Scientist: The target is a SET domain-containing protein from Ochrophyta, possibly just one domain of it: MSSCPPTFDIRTSPGKGLGVYTLIPLPLHAPIGDYEGELLTKDEKDRRYLPSRKNDRTKEDERWLESRKERGQTAKGDYIFGVGDVYVDAEDTECGNWARYLNHDNAPNLRVKSLEVGMDGRPRVWFVANRDIKEGEELCFDYGEGYWMEGDVVA

The starting design is an 81-residue minibinder: MKKEKDLTYSELEGKTYEELIEILAAGKGARYSPEALQLLYEAFVEARNRESPAYRSREAKARLRSEFLLEVAAQRRAAER

Here is the predicted structure of the unmutated complex.
Amino acid sequence: MSSCPPTFDIRTSPGKGLGVYTLIPLPLHAPIGDYEGELLTKDEKDRRYLPSRKNDRTKEDERWLESRKERGQTAKGDYIFGVGDVYVDAEDTECGNWARYLNHDNAPNLRVKSLEVGMDGRPRVWFVANRDIKEGEELCFDYGEGYWMEGDVVA
Amino acid sequence: MKKEKDLTYSELEGKTYEELIEILAAGKGARYSPEALQLLYEAFVEARNRESPAYRSREAKARLRSEFLLEVAAQRRAAER
Repeated sequence: MSSCPPTFDIRTSPGKGLGVYTLIPLPLHAPIGDYEGELLTKDEKDRRYLPSRKNDRTKEDERWLESRKERGQTAKGDYIFGVGDVYVDAEDTECGNWARYLNHDNAPNLRVKSLEVGMDGRPRVWFVANRDIKEGEELCFDYGEGYWMEGDVVA
Repeated sequence: MKKEKDLTYSELEGKTYEELIEILAAGKGARYSPEALQLLYEAFVEARNRESPAYRSREAKARLRSEFLLEVAAQRRAAER
């Protein structure tokens, strides 16, 4: 659904599955893009992904999970950002965008920014260049530093 | 279509809330591009958080958004004669 910007390329990242690479140089502070996904309350997120909440699932939760299974897609909760009291969930590739393929690095070239109330009234998560980035570099951020990543086992 | 005014991150970095209001107001008759307005809004929120981070609820952030959008609308009305 969400296409990669023409200046980026999604391809194999050694040891990490897919990754996002820039085809052009990017200066410090360059806007990279938004992390898109489905907006969930904490309760909605917990019902989907926490084993202790399986008995609280609504029919809509069960249909969502079955739809994932029918499409051969996982429901592990690996693609969730918390922003204040809401969560941006990119687990479903129909709701997420190319940013879900950004990999982790301990010395990242991207910085994550967020607004609990974006200009459109919705929460916003996006990435900016944290240094000058050369053509051909993989774009990465630090998954474990300062994130609300419930359901994600990566720090 | 009228020419839109742009801004860069560097022009807005470190500005105080009052300086940002002045930048927004100084756009008299000019229409900032959507990208410039987004940068202004980001800076506006960041400056307010620096001034009073302990008192920022989601409701206060929603009021801040409304304040910003009202000022944008006022500047656009001033641009039309």

Where do they meet?

Colleague: At target strand residues L115, R124 and W126, near K113, along the loop from E116 to G121, and at H29. The binder uses mainly its second and third helices. All structures and outcomes here come from computed models, with nothing measured.

Scientist: What happens with Y9M and L69I in the binder?

Colleague: The pair is predicted to be strongly deleterious. Originally, loop residue Y9 rests against target H29, while L69 in helix 3 only grazes target M119. The mutant cannot be placed reliably, so its contacts are unknown.

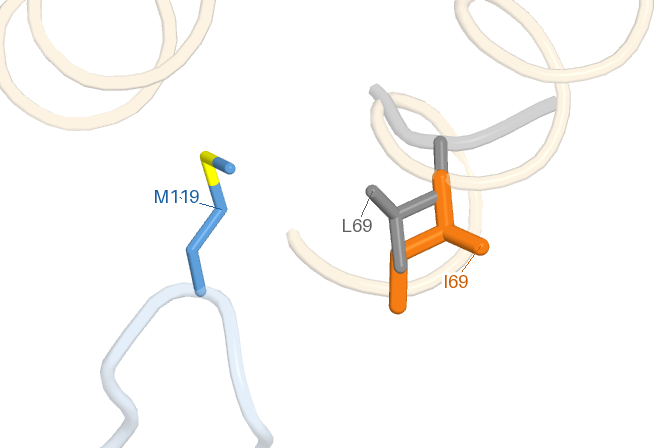
L69I near target M119, overlaid on the starting pose, with the old side chain gray, the new one orange and target residues blue. In every panel, a dashed line is a polar contact in that particular model; only those that persist from model to model count as bonds in the text.

Scientist: And Y9K with L69Y?

Colleague: The calculation heavily disfavors it and finds no dependable pose. Lysine removes the ring beside target H29, and tyrosine adds bulk near target M119. Either could be responsible.

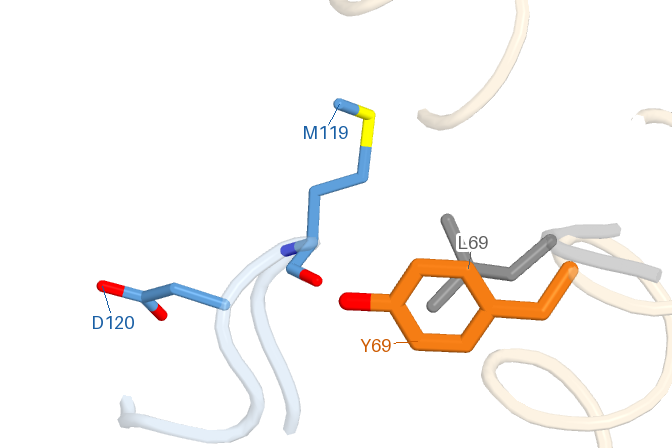
L69Y near target M119 and D120, overlaid on the starting pose.

Scientist: How about Y9H, L37S and E42R?

Colleague: The modelled interaction gets much weaker, and the placement is uncertain. In helix 2, L37 normally covers target M119, and E42 forms a salt bridge with target R124. Serine offers little hydrophobic surface and arginine reverses the charge, though neither effect can be separated from Y9H.

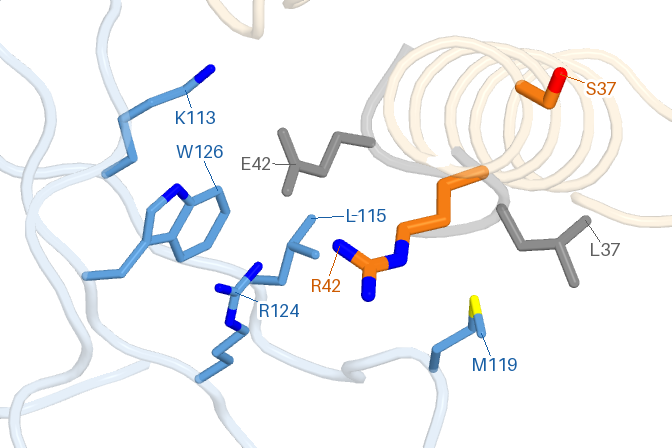
E42R and L37S near target K113, M119, R124 and W126, overlaid on the starting pose.

Scientist: What do Q38E, K61L and A62L do?

Colleague: They are predicted to be beneficial, and this mutant becomes the current lead. Q38 simply lay against target R124, whereas E38 forms a salt bridge with it and also contacts M119. Binder E42 gives up R124 and pairs with target K113. In helix 3, L61 keeps the lysine's contact with target V117 but leaves E116, L62 meets V117 more fully than alanine did, and R58 joins them. Charge pairing and hydrophobic burial may both contribute.

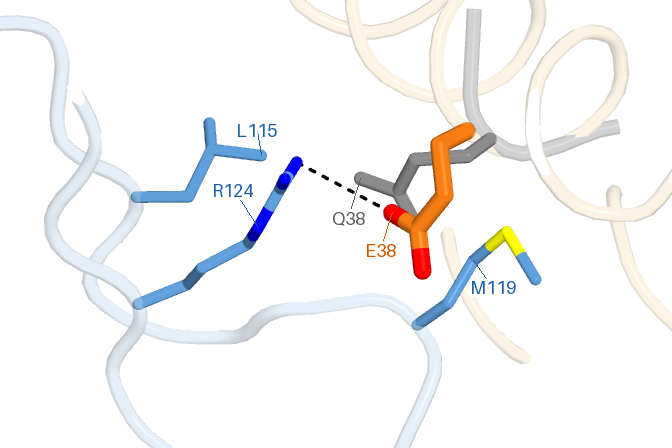
Q38E with target L115, M119 and R124.

Scientist: From that lead, what about E42W and L61W?

Colleague: They are strongly disfavored by the calculation. W42 still touches target K113 and W126 but loses the salt bridge. W61 extends beyond target V117 to L115 and E116, hydrogen bonding to the latter, and binder Y9 gains contacts too. The added contacts apparently cannot offset the lost charge pair or the cost of fitting large rings.

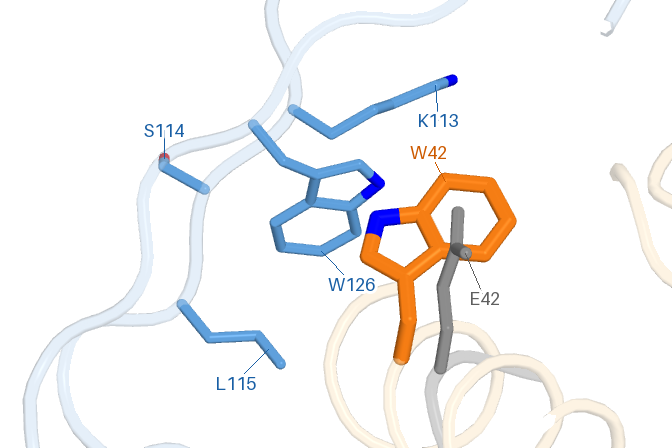
E42W with target K113, L115 and W126.

Scientist: And E38D with R58Q?

Colleague: The modelled interaction gets weaker. D38 loses the salt bridge to target R124 and only brushes that residue and M119, while Q58 nearly lets go of target V117. Both side chains are shorter, so reach seems to matter even when the acidic charge is kept.

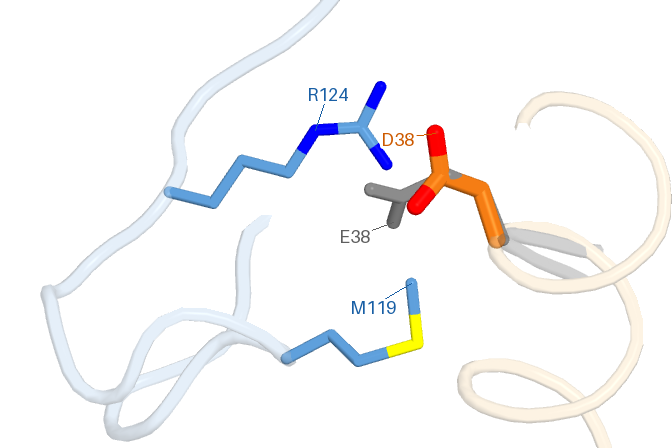
E38D with target M119 and R124.

Scientist: What comes of L37M and Y41F?

Colleague: That combination is predicted to be deleterious. M37 still contacts target M119, and F41 still lies against target L115, G118 and M119. Without the hydroxyl, however, the hydrogen bond to the backbone of target V117 disappears, and binder V45 also loses target L115. The missing bond is a plausible cause, though L37M may contribute.

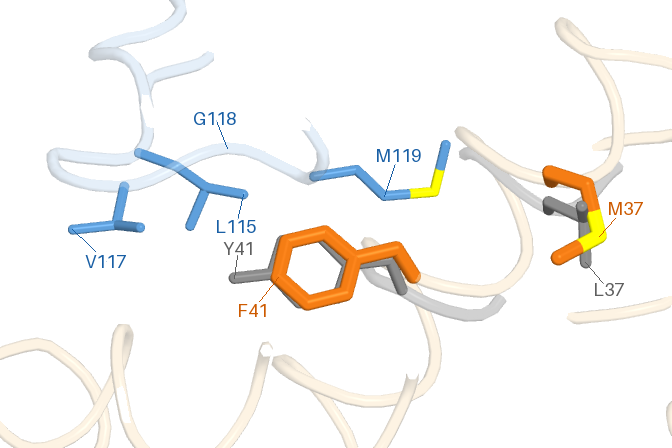
Y41F and L37M with target L115, V117, G118 and M119.

Scientist: Suppose we take Y41V, E42R and R65M.

Colleague: The calculation disfavors them sharply, with no trustworthy pose. In the lead, Y41 and R65 hydrogen bond to the target backbone at V117 and M119 respectively. Valine and methionine side chains cannot donate those bonds, and R42 could repel target K113.

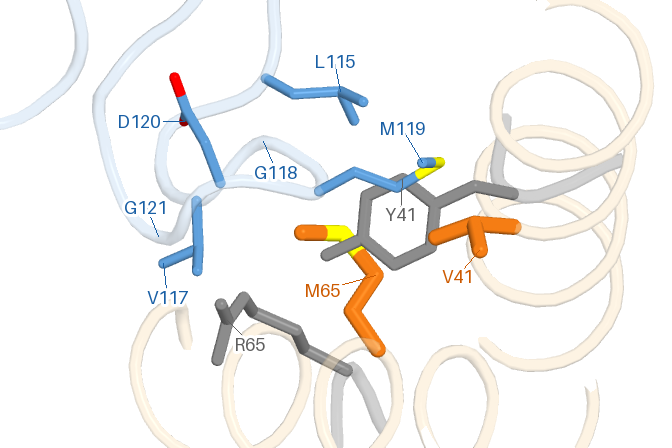
Y41V and R65M near target L115 and V117 through G121, overlaid on the lead's pose.

Scientist: How do L12V and N49K fare?

Colleague: The modelled interaction gets stronger, making this the current lead, with both mutations added to the earlier three. Neither loop position 12 nor position 49 in helix 2 touches the target consistently, before or after. The contacts do not explain the gain.

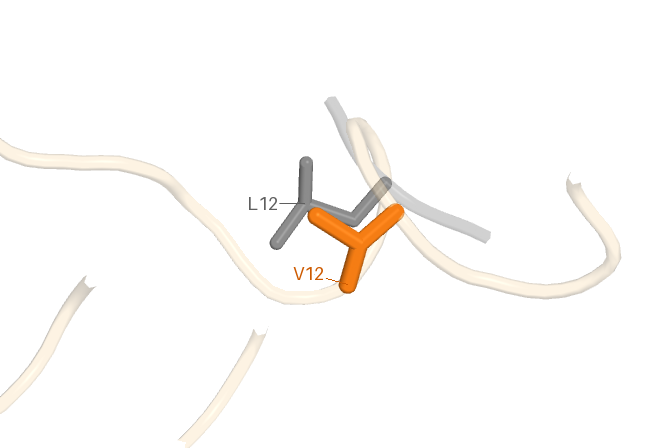
L12V, with no target residue close enough to draw.

Scientist: What about S10E, S33T and S66A?

Colleague: They are predicted to be neutral, so the lead stays. None of the serines has a lasting contact with the target. E10 just skims target H29, while T33 in a loop and A66 in helix 3 remain outside the interface.

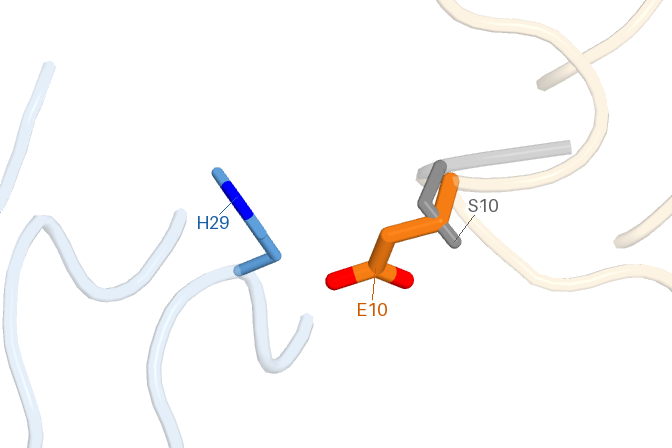
S10E with target H29.

Scientist: And E38M with R58F?

Colleague: This mutant is disfavored by the calculation. M38 lies against target M119 and R124 but cannot form the glutamate's salt bridge, and F58 contacts target V117 as arginine did. Together with the E38D mutant, this suggests position 38 needs both length and charge, although position 58 changes in both cases.

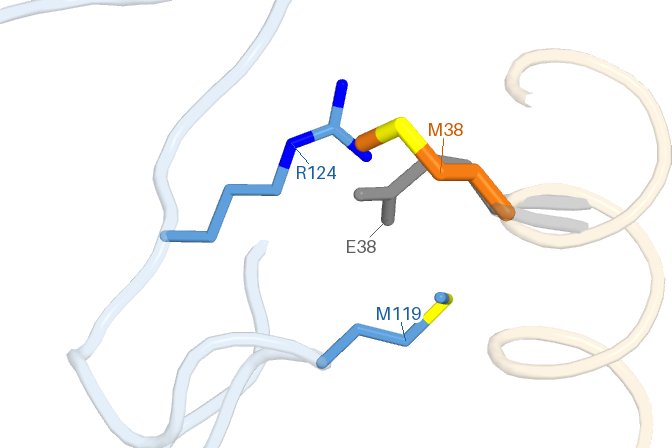
E38M with target M119 and R124.

Scientist: What is the effect of D6T, S10E and S57T?

Colleague: The modelled interaction gets far weaker, and the binder adopts a different pose. All three are loop positions without persistent target contacts in either model, so the contacts offer no explanation. S10E also appeared in the neutral mutant, which points tentatively to the other mutations or to the combination.

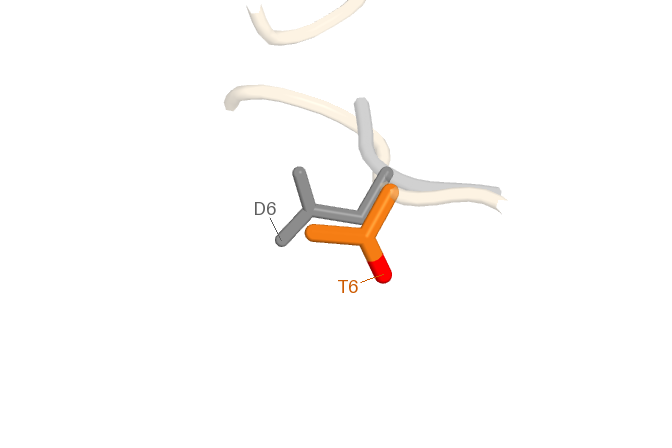
D6T, with the earlier binder overlaid on the mutant's pose and no target residue close enough to draw.

Scientist: How about E42S, R58A and L69I?

Colleague: The set is predicted to be highly deleterious. S42 touches target L115 and W126 but loses K113, A58 no longer holds target V117, and I69 remains marginal at target M119. New salt bridges, from binder E46 to target K113 and binder K49 to target E116, evidently do not compensate.

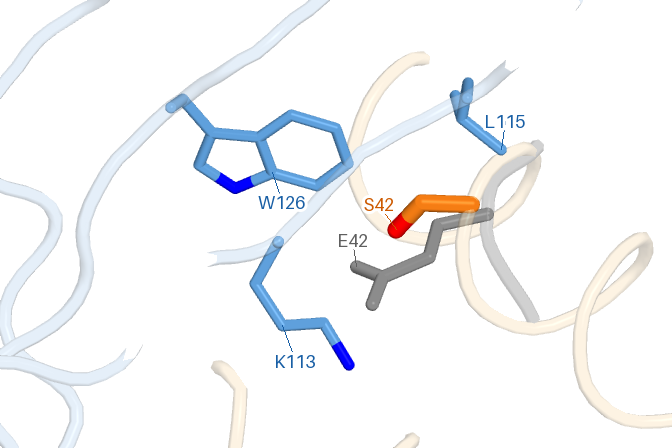
E42S with target K113, L115 and W126.

Scientist: And K28G with E59A?

Colleague: The calculation strongly disfavors them, and the pose changes. Neither loop position 28 nor position 59 in helix 3 engages the target steadily, before or after. Glycine might loosen the binder's loop, but the contacts reveal no cause.

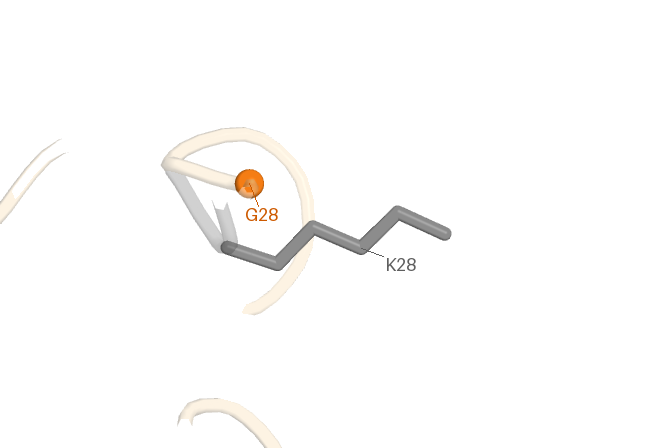
K28G, with the earlier binder overlaid on the mutant's pose and no target residue close enough to draw.

Scientist: What happens with Y9R, E42R and L69M?

Colleague: A large loss is predicted, and no arrangement is convincing. The mutations replace the ring beside target H29, the acid paired with target K113 and a leucine at the edge of target M119. Every mutant with E42R fares badly, consistent with repulsion from a basic patch, but it never appears alone.

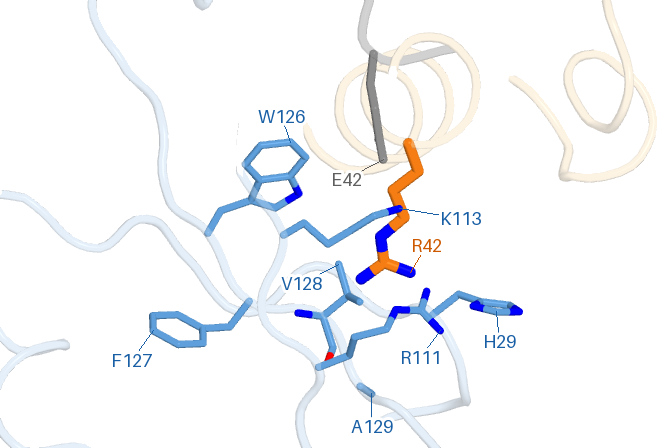
E42R near target H29, R111, K113 and W126, overlaid on the lead's pose.

Scientist: What about E38F, Y41I and L62I?

Colleague: The modelled interaction weakens greatly, and the mutant's position is unresolved. F38 cannot form a salt bridge with target R124, and I41 lacks the ring and hydroxyl that engage the target loop. I62 changes the shape offered to target V117. Hydrophobicity alone seems insufficient here.

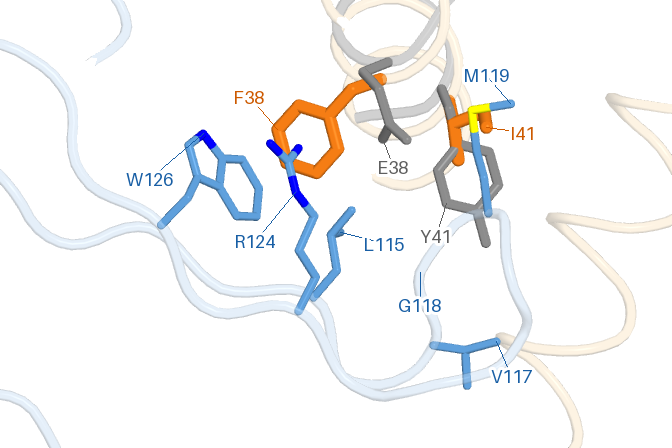
Y41I and E38F near target L115, V117, M119 and R124, overlaid on the lead's pose.

Scientist: And Y41D, L61P and L62M?

Colleague: They are predicted to be severely deleterious, with no credible pose. Aspartate puts a charge where Y41 covers hydrophobic target L115 and M119. In this lead, L61 touches target E116 and V117, and L62 touches V117. Proline could distort the helix carrying both positions.

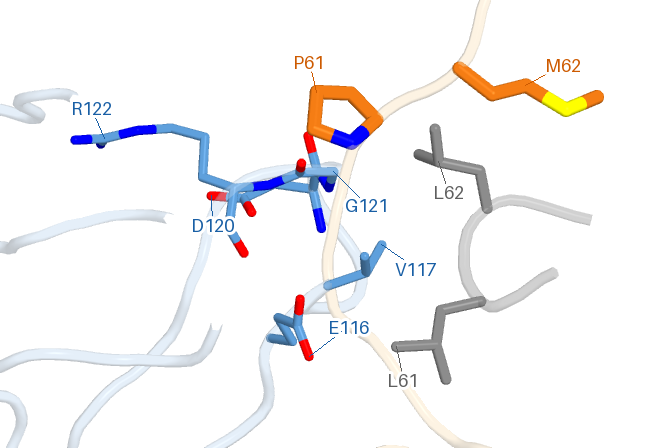
L61P and L62M near target E116, V117 and D120, overlaid on the lead's pose.

Scientist: How do Y41H, L61I and L62F compare with the lead?

Colleague: They are heavily disfavored, and the complex cannot be modelled with confidence. Histidine keeps a ring but may be too short to bond to the backbone of target V117 as tyrosine does. Isoleucine and phenylalanine also reshape the surface facing that valine, so the cause remains open.

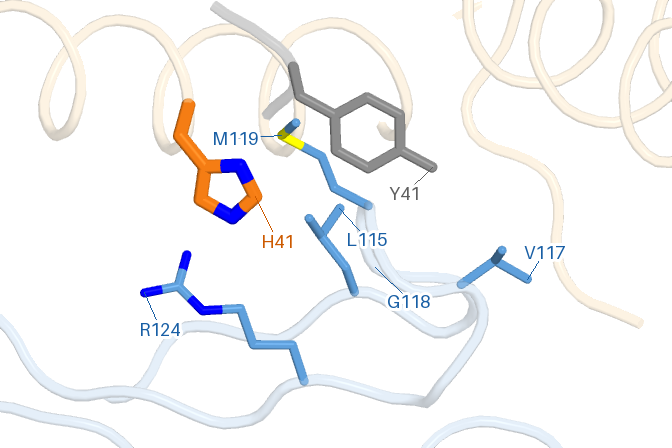
Y41H near target L115, V117, G118 and M119, overlaid on the lead's pose.

Scientist: What do Y9W, E38R and L69A do?

Colleague: The modelled interaction gets much weaker, without a reliable pose. Arginine replaces the acid paired with target R124, making repulsion plausible. Tryptophan enlarges the ring by target H29, and alanine shortens the side chain near target M119. Positions 9 and 69 never change alone, so their roles stay uncertain.

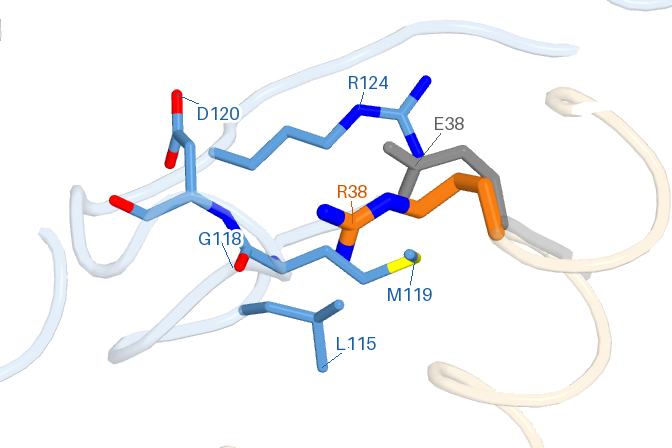
E38R near target M119, D120 and R124, overlaid on the lead's pose.

Scientist: Which design is best overall?

Colleague: The one carrying L12V, Q38E, N49K, K61L and A62L. The calculation favors it by a wide margin over the start, and its interface is predicted with confidence. Its sequence is: MKKEKDLTYSEVEGKTYEELIEILAAGKGARYSPEALELLYEAFVEARKRESPAYRSREALLRLRSEFLLEVAAQRRAAER

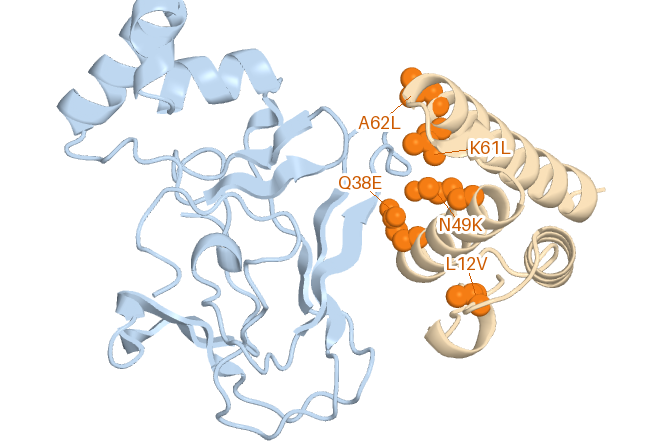
The whole final complex, with the target pale blue, the binder pale orange and side chains that differ from the start as orange spheres.

Scientist: So what does this target want from a binder?

Colleague: The predictions favor a hydrophobic cradle for its loop, secured by backbone hydrogen bonds. Binder Y41 covers target L115, G118 and M119 and bonds to the backbone of V117, while binder R65 runs along the loop and bonds to the backbone of M119. Binder L37 and F68 flank target M119, and V45 meets target L115. Binder L61, L62 and the long side chain of R58 surround target V117, and Y9 sets an aromatic ring against target H29.

Beside that cradle, the predictions favor glutamates at binder positions 38 and 42, paired with target R124 and K113. They argue against shortening, neutralizing or reversing those acids, replacing Y41, or putting tryptophan or proline at 61. These preferences are inferred from combined mutations, and even positions away from the interface can shift the predicted pose.